The starting design is a 69-residue minibinder of two helices, set against an MmcQ/YjbR family DNA-binding protein from Undibacterium. All structures and binding effects described here are computed, not measured.

Target sequence: MDFNLARDFCSRLPGAVVETKWGSDLVFSVGKKMFAVSWLRDDVLRNFSFKVEDQRFLEFTDRPHIVPAPYMARAKWIQVVDAMAMSDAEALELLQASYNLIFSRLTKKLQREITHE

Starting design: NEEDEELLDEILSILDDMEEVFEMIEDFFEEAQEGKVSEEEFEYRMEYFFESFMEIVKRAIKILKKALR

Here is the predicted structure of the unmutated complex.
């Protein structure tokens, strides 16, 4: 998983906002709700965290280089701590899924505003 | 009617956000009790939780005022 490719992908999702929080975390949000977080240190993205479906959480956290996201395990966020944890294709699919999970929890009015419906 | 549906949607969204923030707070305090959190990180996370909670309260007040009119 290329963390720079993941950052670019998340930044291009509809209504995505990127900001730095908690000192050095890049936080990706839609409708003011986070859907991905990456630790940026020395201009290098060190990990990538995002939400997964509840029923798949243990599947992912059983893999090498994937752990429950710190402080967000109950919310079923995983943290990819090494680029070797998954392919780019799987990573982008899962990041899209994280976005969709968070987007679906927004009000219908806000969803329509973001998609221009 | 459409206004009632939008109001209910907003209320449900607020309740979902509250539950999510409380779950994150619970996870955070469990890790802090285990000594896994530095003082600097504790301060940053507490600020985030407070801001998130205050935003939810402001939304709840706005919605309650609409519902009582």
């Amino acid at each position: 998983m290329d963390f720079n490719l993941a950052r670019d992908f998340c930044s291009r999702l509809p209504g995505a906002v990127v900001e730095t929080k908690w000192g050095s975390d890049l936080v990706f949000s839609v409708g003011k709700k986070m859907f991905a977080v990456s630790w940026l240190r020395d201009d290098v993205l060190r990990n990538f965290s995002f939400k997964v479906e509840d029923q798949r959480f243990l599947e992912f956290t059983d893999r090498p280089h994937i752990v429950p996201a710190p402080y967000m395990a109950r919310a079923k966020w995983i943290q990819v701590v090494d680029a070797m944890a998954m392919s780019d294709a799987e990573a982008l699919e899962l990041l899209q899924a994280s976005y969709n999970l968070i987007f679906s929890r927004l009000t219908k009015k806000l969803q329509r505003e973001i998609t221009h419906e | 009617n459409e206004e009632d549906e939008e109001l209910l949607d907003e209320i449900l969204s607020i309740l979902d956000d509250m539950e999510e923030v409380f779950e994150m707070i619970e996870d955070f305090f469990e890790e802090a009790q285990e000594g896994k959190v530095s003082e600097e990180e504790f301060e940053y996370r507490m600020e985030y939780f407070f801001e998130s909670f205050m935003e939810i309260v402001k939304r709840a007040i706005k919605i309650l005022k609409k519902a009582l009119r």

The binder's first helix runs from target Thr107 and Lys108, past the basic Arg105 and Lys33, to the target segment from Tyr71 to Arg74. Its second helix lies against target Trp22 and also reaches Tyr71. Each step makes one or more replacements in the binder and is compared with the baseline, the best design up to that point.

In step 1, Arg45→Glu is predicted to weaken binding. Arg45, in the second helix, packs against target Trp22 and Tyr71, an aromatic setting that suits arginine's flat, positive end. The glutamate variant cannot be placed with confidence, so its contacts are unknown. The baseline is retained.

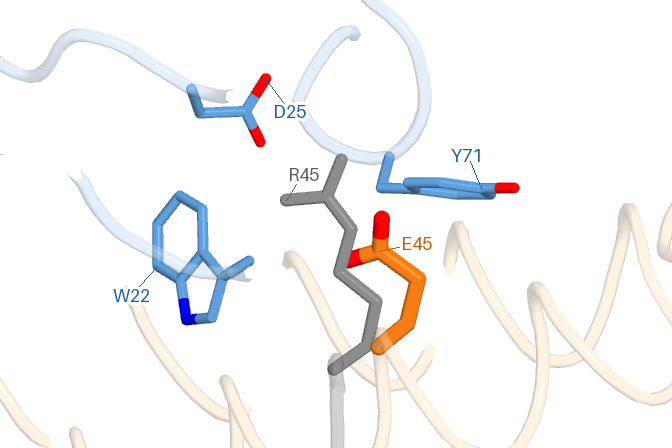
Arg45→Glu beside target Trp22, Asp25 and Tyr71, with the old side chain gray, the new one orange and target residues blue. Dashes in these pictures mark polar contacts in a single prediction; the discussion ignores those that don't recur across predictions.

Step 2 combines Ser13→Val and Glu26→Leu, and predicted binding is improved. Both lie in the first helix. Ser13 only grazes target Arg105 and Thr107, whereas valine packs on Thr107. Leu26 gives up a salt bridge to target Arg74 but still packs against it, and binder Tyr44 loses contact with target Gly23. Added nonpolar contact may explain the gain, though neither replacement is tested alone. Both enter the baseline.

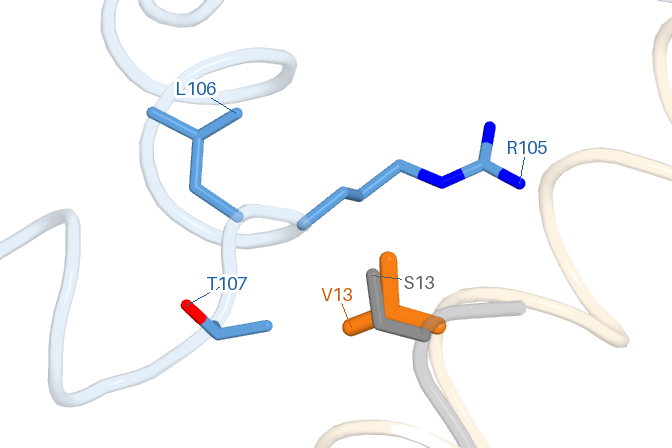
Ser13→Val beside target Arg105, Leu106 and Thr107.

Glu23→Lys, in step 3, is computed to be favorable and is carried forward. Both side chains pack on target Arg74, so the local contacts do not explain the result. Nearby in the first helix, Glu20 trades its salt bridge to target Lys33 for packing and a salt bridge with target Arg105, suggesting an indirect effect.

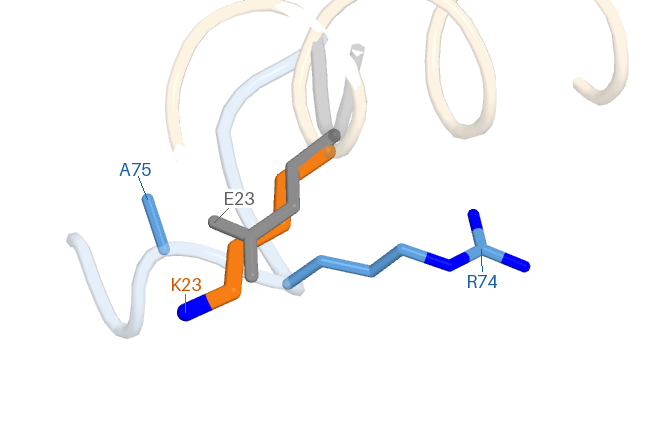
Glu23→Lys beside target Arg74 and Ala75.

With Leu26→Val and Glu30→Tyr in step 4, predicted binding is reduced. Both new residues pack on target Arg74, but the salt bridge from Glu30 is gone, and binder Arg45 loses its packing on target Trp22. The missing charge pair is a plausible cause, as is valine's shorter reach and lower helix propensity. Neither replacement is kept.

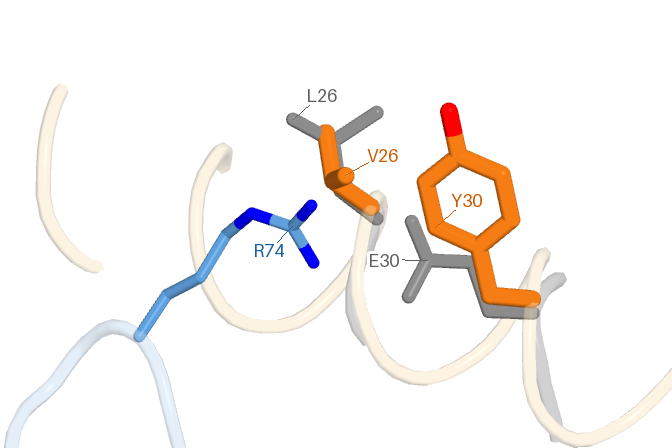
Leu26→Val and Glu30→Tyr beside target Arg74.

Step 5 introduces Glu6→Arg and Asp16→Ser, which together are predicted to weaken binding greatly. In the baseline these first-helix acids form salt bridges with target Lys109 and Arg105, respectively. Arg6 makes no stable contact, and Ser16 scarcely reaches Arg105. This basic stretch of the target appears to favor acidic partners, and both acids stay.

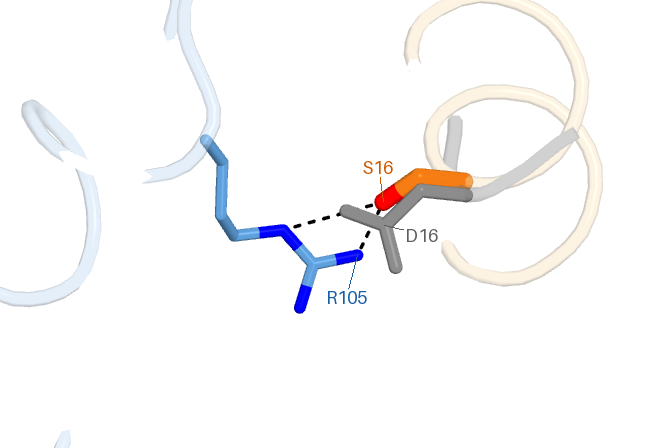
Asp16→Ser beside target Arg105.

The pair in step 6, Asn1→Ser and Tyr48→Asp, is predicted to strengthen binding. The terminal residue has no steady target contact in either form. In the second helix, Tyr48 simply packs on target Trp22, while aspartate retains that packing, hydrogen-bonds to Trp22 and forms a salt bridge with target Lys21. These polar contacts are the likelier source of the gain, which comes despite a lost hydrogen bond from binder Glu31 to the target Tyr71 backbone. Both replacements are adopted.

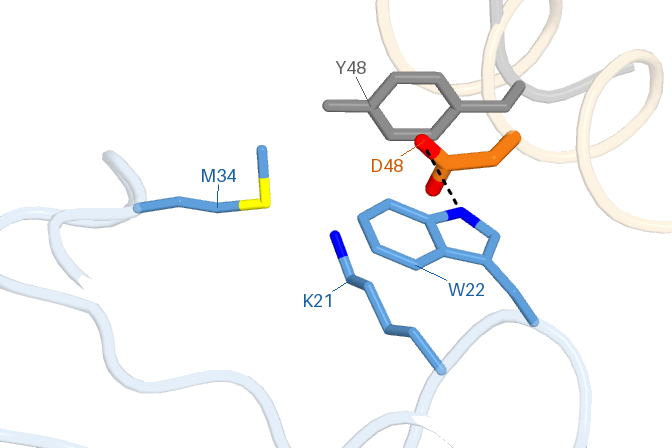
Tyr48→Asp beside target Lys21, Trp22 and Met34.

For Glu31→Leu and Glu40→Arg in step 7, predicted binding is improved. Glu31, late in the first helix, packs on target Tyr71; leucine covers both that ring and target Pro70, surfaces well suited to a nonpolar side chain. Binder Lys23 also gains contact with target Ala75. Position 40 stays clear of the target, so the leucine probably matters more. The pair joins the baseline.

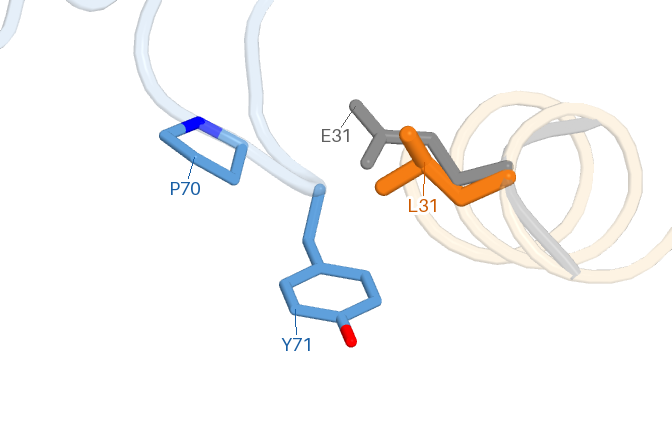
Glu31→Leu beside target Pro70 and Tyr71.

Step 8 brings together Phe28→Val, Glu41→Gln and Ile63→Val, a set computed to be favorable. The smaller Val28 still packs on target Tyr71. Glu41 packs against and hydrogen-bonds to that tyrosine, whereas glutamine instead hydrogen-bonds to the backbone of target Trp22. Position 63 makes no target contact. Binder Arg45 gains a salt bridge with target Asp25, and Lys23 loses its contact with target Ala75. The second helix may sit better as a result, but no single replacement can be credited. All three are carried forward.

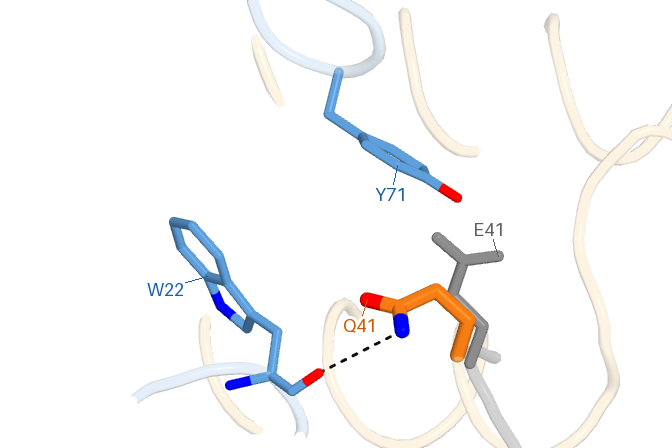
Glu41→Gln beside target Trp22 and Tyr71.

In step 9, Ile25→Tyr and Tyr44→Leu leave predicted binding essentially unchanged. Binder position 25 does not engage the target with either side chain. Tyr44, in the second helix, packs on target Trp22 and Gly23, and leucine keeps only the tryptophan contact. The baseline stands.

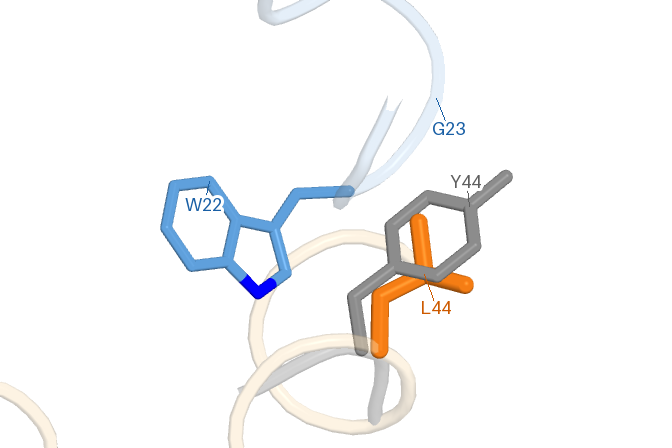
Tyr44→Leu beside target Trp22 and Gly23.

Ile14→Val and Phe49→Val, in step 10, are computed to be unfavorable and are discarded. Neither position has a steady target contact before or after, although binder Tyr44 slips off target Gly23. Shrinking a hydrophobic residue in each helix may loosen the binder's own packing, but the interface contacts offer little explanation.

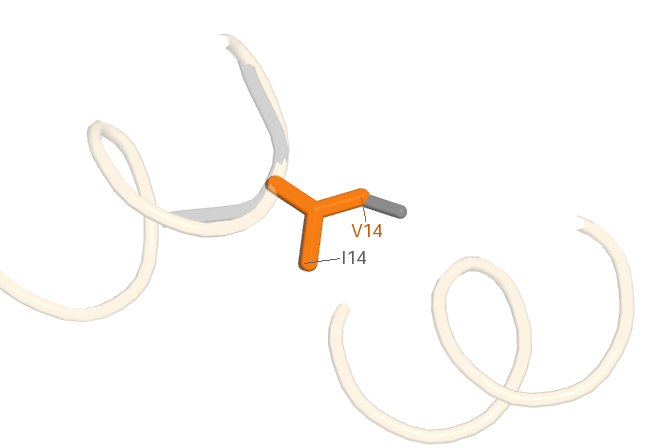
Ile14→Val, with no target residue near enough to be drawn.

Step 11 makes Tyr44→Leu alone, and predicted binding is about the same. Leucine again packs on target Trp22 without reaching Gly23, which suggests that neither the aromatic ring nor the glycine contact is essential. Tyrosine remains in the baseline.

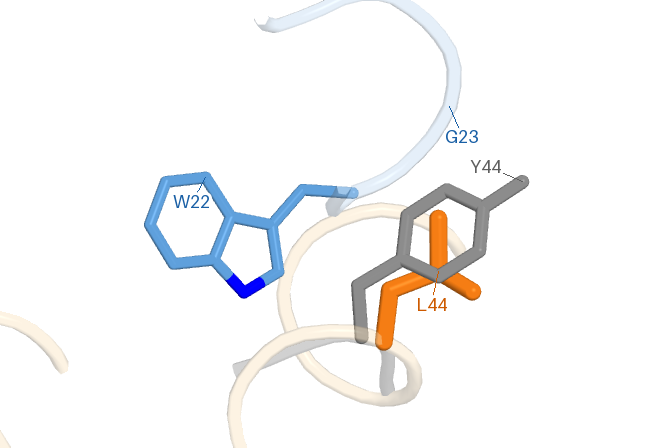
Tyr44→Leu on its own, beside target Trp22 and Gly23.

When Tyr44→Met accompanies Arg45→Glu in step 12, predicted binding is reduced. Met44 makes no lasting target contact. Glu45 still packs on target Tyr71 but loses target Trp22 and the salt bridge to target Asp25, whose charge it now shares. Binder Met24, Leu31 and Asp48 also lose their contacts with target Met72, Pro70 and Lys21, respectively. The result agrees with step 1, though methionine may contribute, and the pair is dropped.

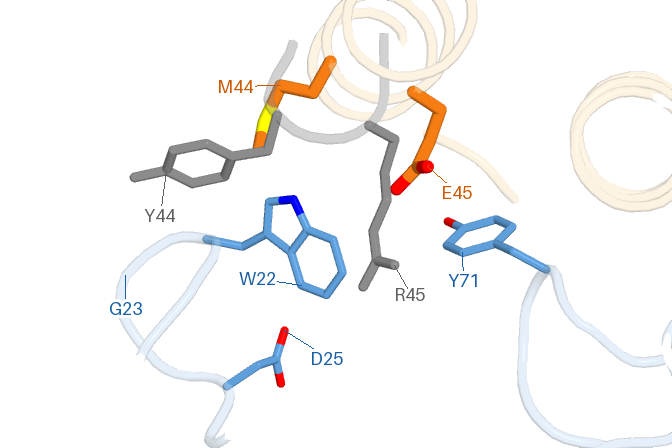
Tyr44→Met and Arg45→Glu beside target Trp22, Gly23, Asp25 and Tyr71.

Step 13 applies Ala32→Gly, Glu39→Pro and Tyr44→Leu, with a computed effect that is roughly neutral. Positions 32 and 39 flank the binder's connecting loop and make no target contact, and they appear to tolerate residues that often disrupt helices. Leu44 keeps target Trp22 but not Gly23, while binder Asp48 picks up a hydrogen bond to Trp22. None of the three is adopted.

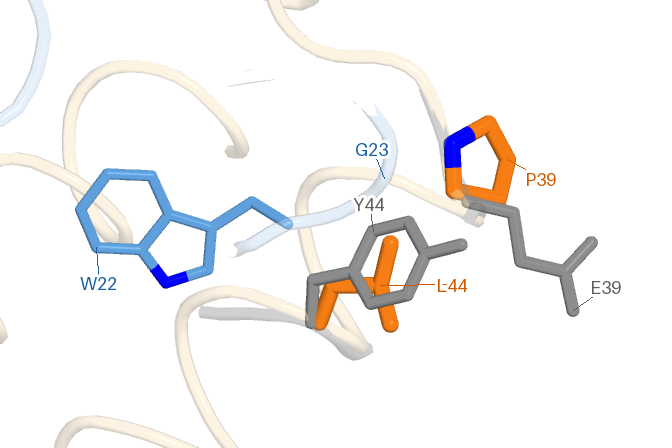
Tyr44→Leu and Glu39→Pro, with target Trp22 and Gly23.

Lys58→Glu, in step 14, leaves predicted binding practically unchanged. This second-helix position has no steady target contact with either charge, consistent with the lack of effect. Lysine is retained.

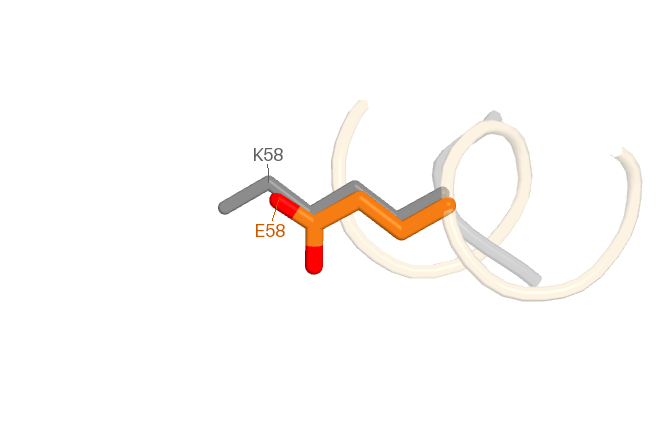
Lys58→Glu, with no target residue near enough to be drawn.

In step 15, Val28→Lys is computed to be strongly unfavorable. Lysine still packs on target Tyr71, as valine and phenylalanine do, but it brings a charge into a place those nonpolar residues fill comfortably. Partly burying that charge is probably costly, and the salt bridge between binder Asp48 and target Lys21 disappears as well. Valine stays.

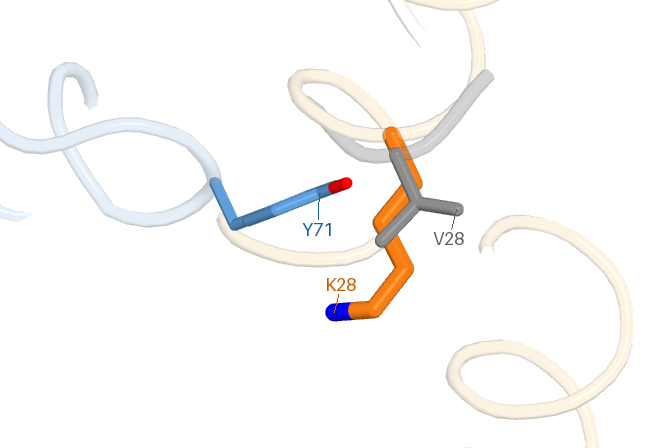
Val28→Lys beside target Tyr71.

Step 16 pairs Tyr44→Ile with Asp48→His and is predicted to weaken binding. Both new residues pack on target Trp22, but Ile44 misses target Gly23 and His48 forms no salt bridge with target Lys21. Binder Leu31 also loses target Pro70. Since leucine at 44 gives up the glycine contact without evident cost, the missing acid is the likelier cause, although isoleucine is not tested alone. The baseline is kept.

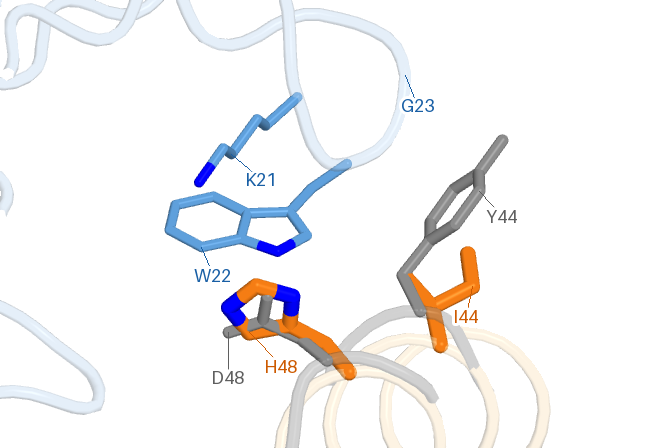
Tyr44→Ile and Asp48→His beside target Lys21, Trp22 and Gly23.

With Leu12→Arg in step 17, predicted binding is largely unchanged. Leu12, in the first helix, has no steady target contact. Arginine hydrogen-bonds to the backbone of target Arg105 and Leu106, but places its charge close to that of Arg105. Binder Lys23 gains target Ala75, while Asp9 loses its packing on target Lys108. Gains and penalties may cancel, and the replacement is not kept.

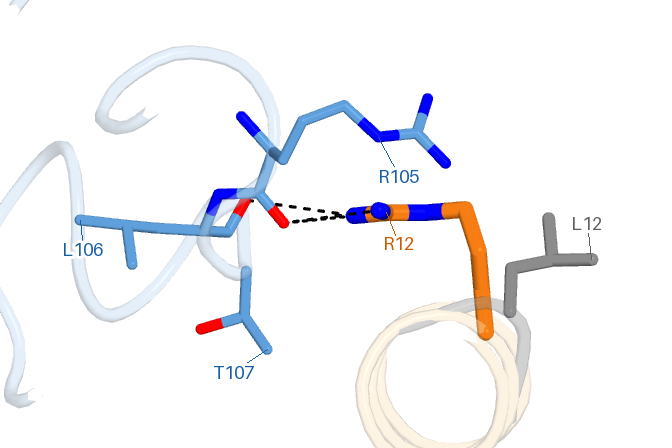
Leu12→Arg beside target Arg105, Leu106 and Thr107.

Val37→Ser and Glu47→Asp, in step 18, are computed to be about neutral. Val37, in the connecting loop, only brushes target Tyr71, whereas serine packs on it and forms a hydrogen bond. Position 47 remains out of contact, and binder Asp16 adds packing on target Arg105. The new hydrogen bond may merely replace one to water. The baseline stays in place.

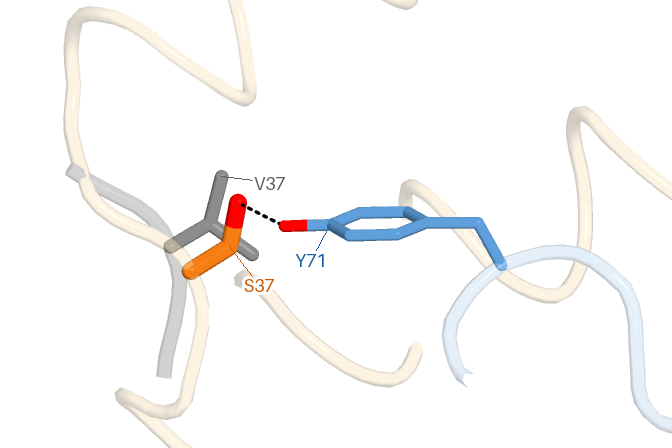
Val37→Ser beside target Tyr71.

Step 19 combines Lys36→Glu with Arg45→Ser, and predicted binding is sharply reduced. The loop residue loses only a marginal contact with target Tyr71. Ser45 hardly reaches that tyrosine and loses both the packing on target Trp22 and the salt bridge to target Asp25. Binder Met24, Leu31 and Tyr44 also lose target Met72, Pro70 and Gly23, respectively. Removal of the arginine probably dominates, in line with steps 1 and 12. Both replacements are rejected.

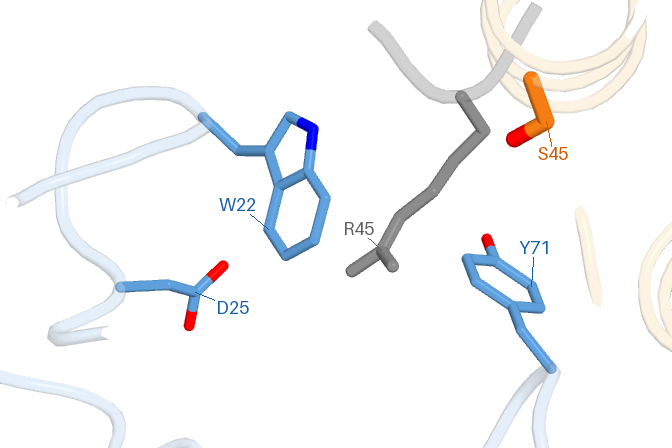
Arg45→Ser beside target Trp22, Asp25 and Tyr71.

The best design overall is the baseline reached in step 8, carrying the replacements from steps 2, 3, 6, 7 and 8. Its predicted binding is greatly improved over the starting design, and its interface is modelled with confidence.

Final design: SEEDEELLDEILVILDDMEEVFKMILDVFELAQEGKVSERQFEYRMEDFFESFMEIVKRAIKVLKKALR

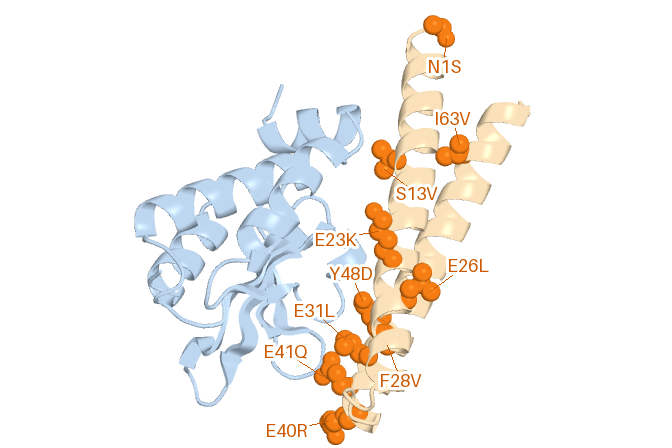
The whole final complex, with the target pale blue, the binder pale orange and side chains that differ from the start as orange spheres.

Against this target, the predictions favor a first helix that offers acids to the basic surface and nonpolar side chains to the patches between. Binder Glu6 pairs with target Arg112, Asp16 and Glu20 with Arg105, Asp17 with Lys33, and Asp27 and Glu30 with Arg74. Binder Asp9 and Asp27 also hydrogen-bond to the target backbone, though positions 9, 17, 20 and 27 are never varied. Nonpolar packing comes from binder Val13 on target Thr107, Met24 on Met34 and Met72, Leu26 on Arg74, Val28 on Tyr71, and Leu31 on Pro70 and Tyr71. At binder position 23, lysine is preferred to glutamate.

On the second helix, the predictions favor arginine at 45, where it meets target Trp22, Tyr71 and Asp25, and aspartate at 48, facing target Lys21. Binder Gln41 hydrogen-bonds to the target Trp22 backbone, and either tyrosine or leucine serves at 44 to cover that tryptophan. The computed results argue against replacing binder Arg45 with glutamate or serine, putting lysine at 28, removing the acids at 6 and 16 together, or shrinking Ile14 and Phe49 together. Losing the acid at 30 or 48 is also suspect, while extra hydrogen bonds from positions 12 and 37 bring no evident predicted gain.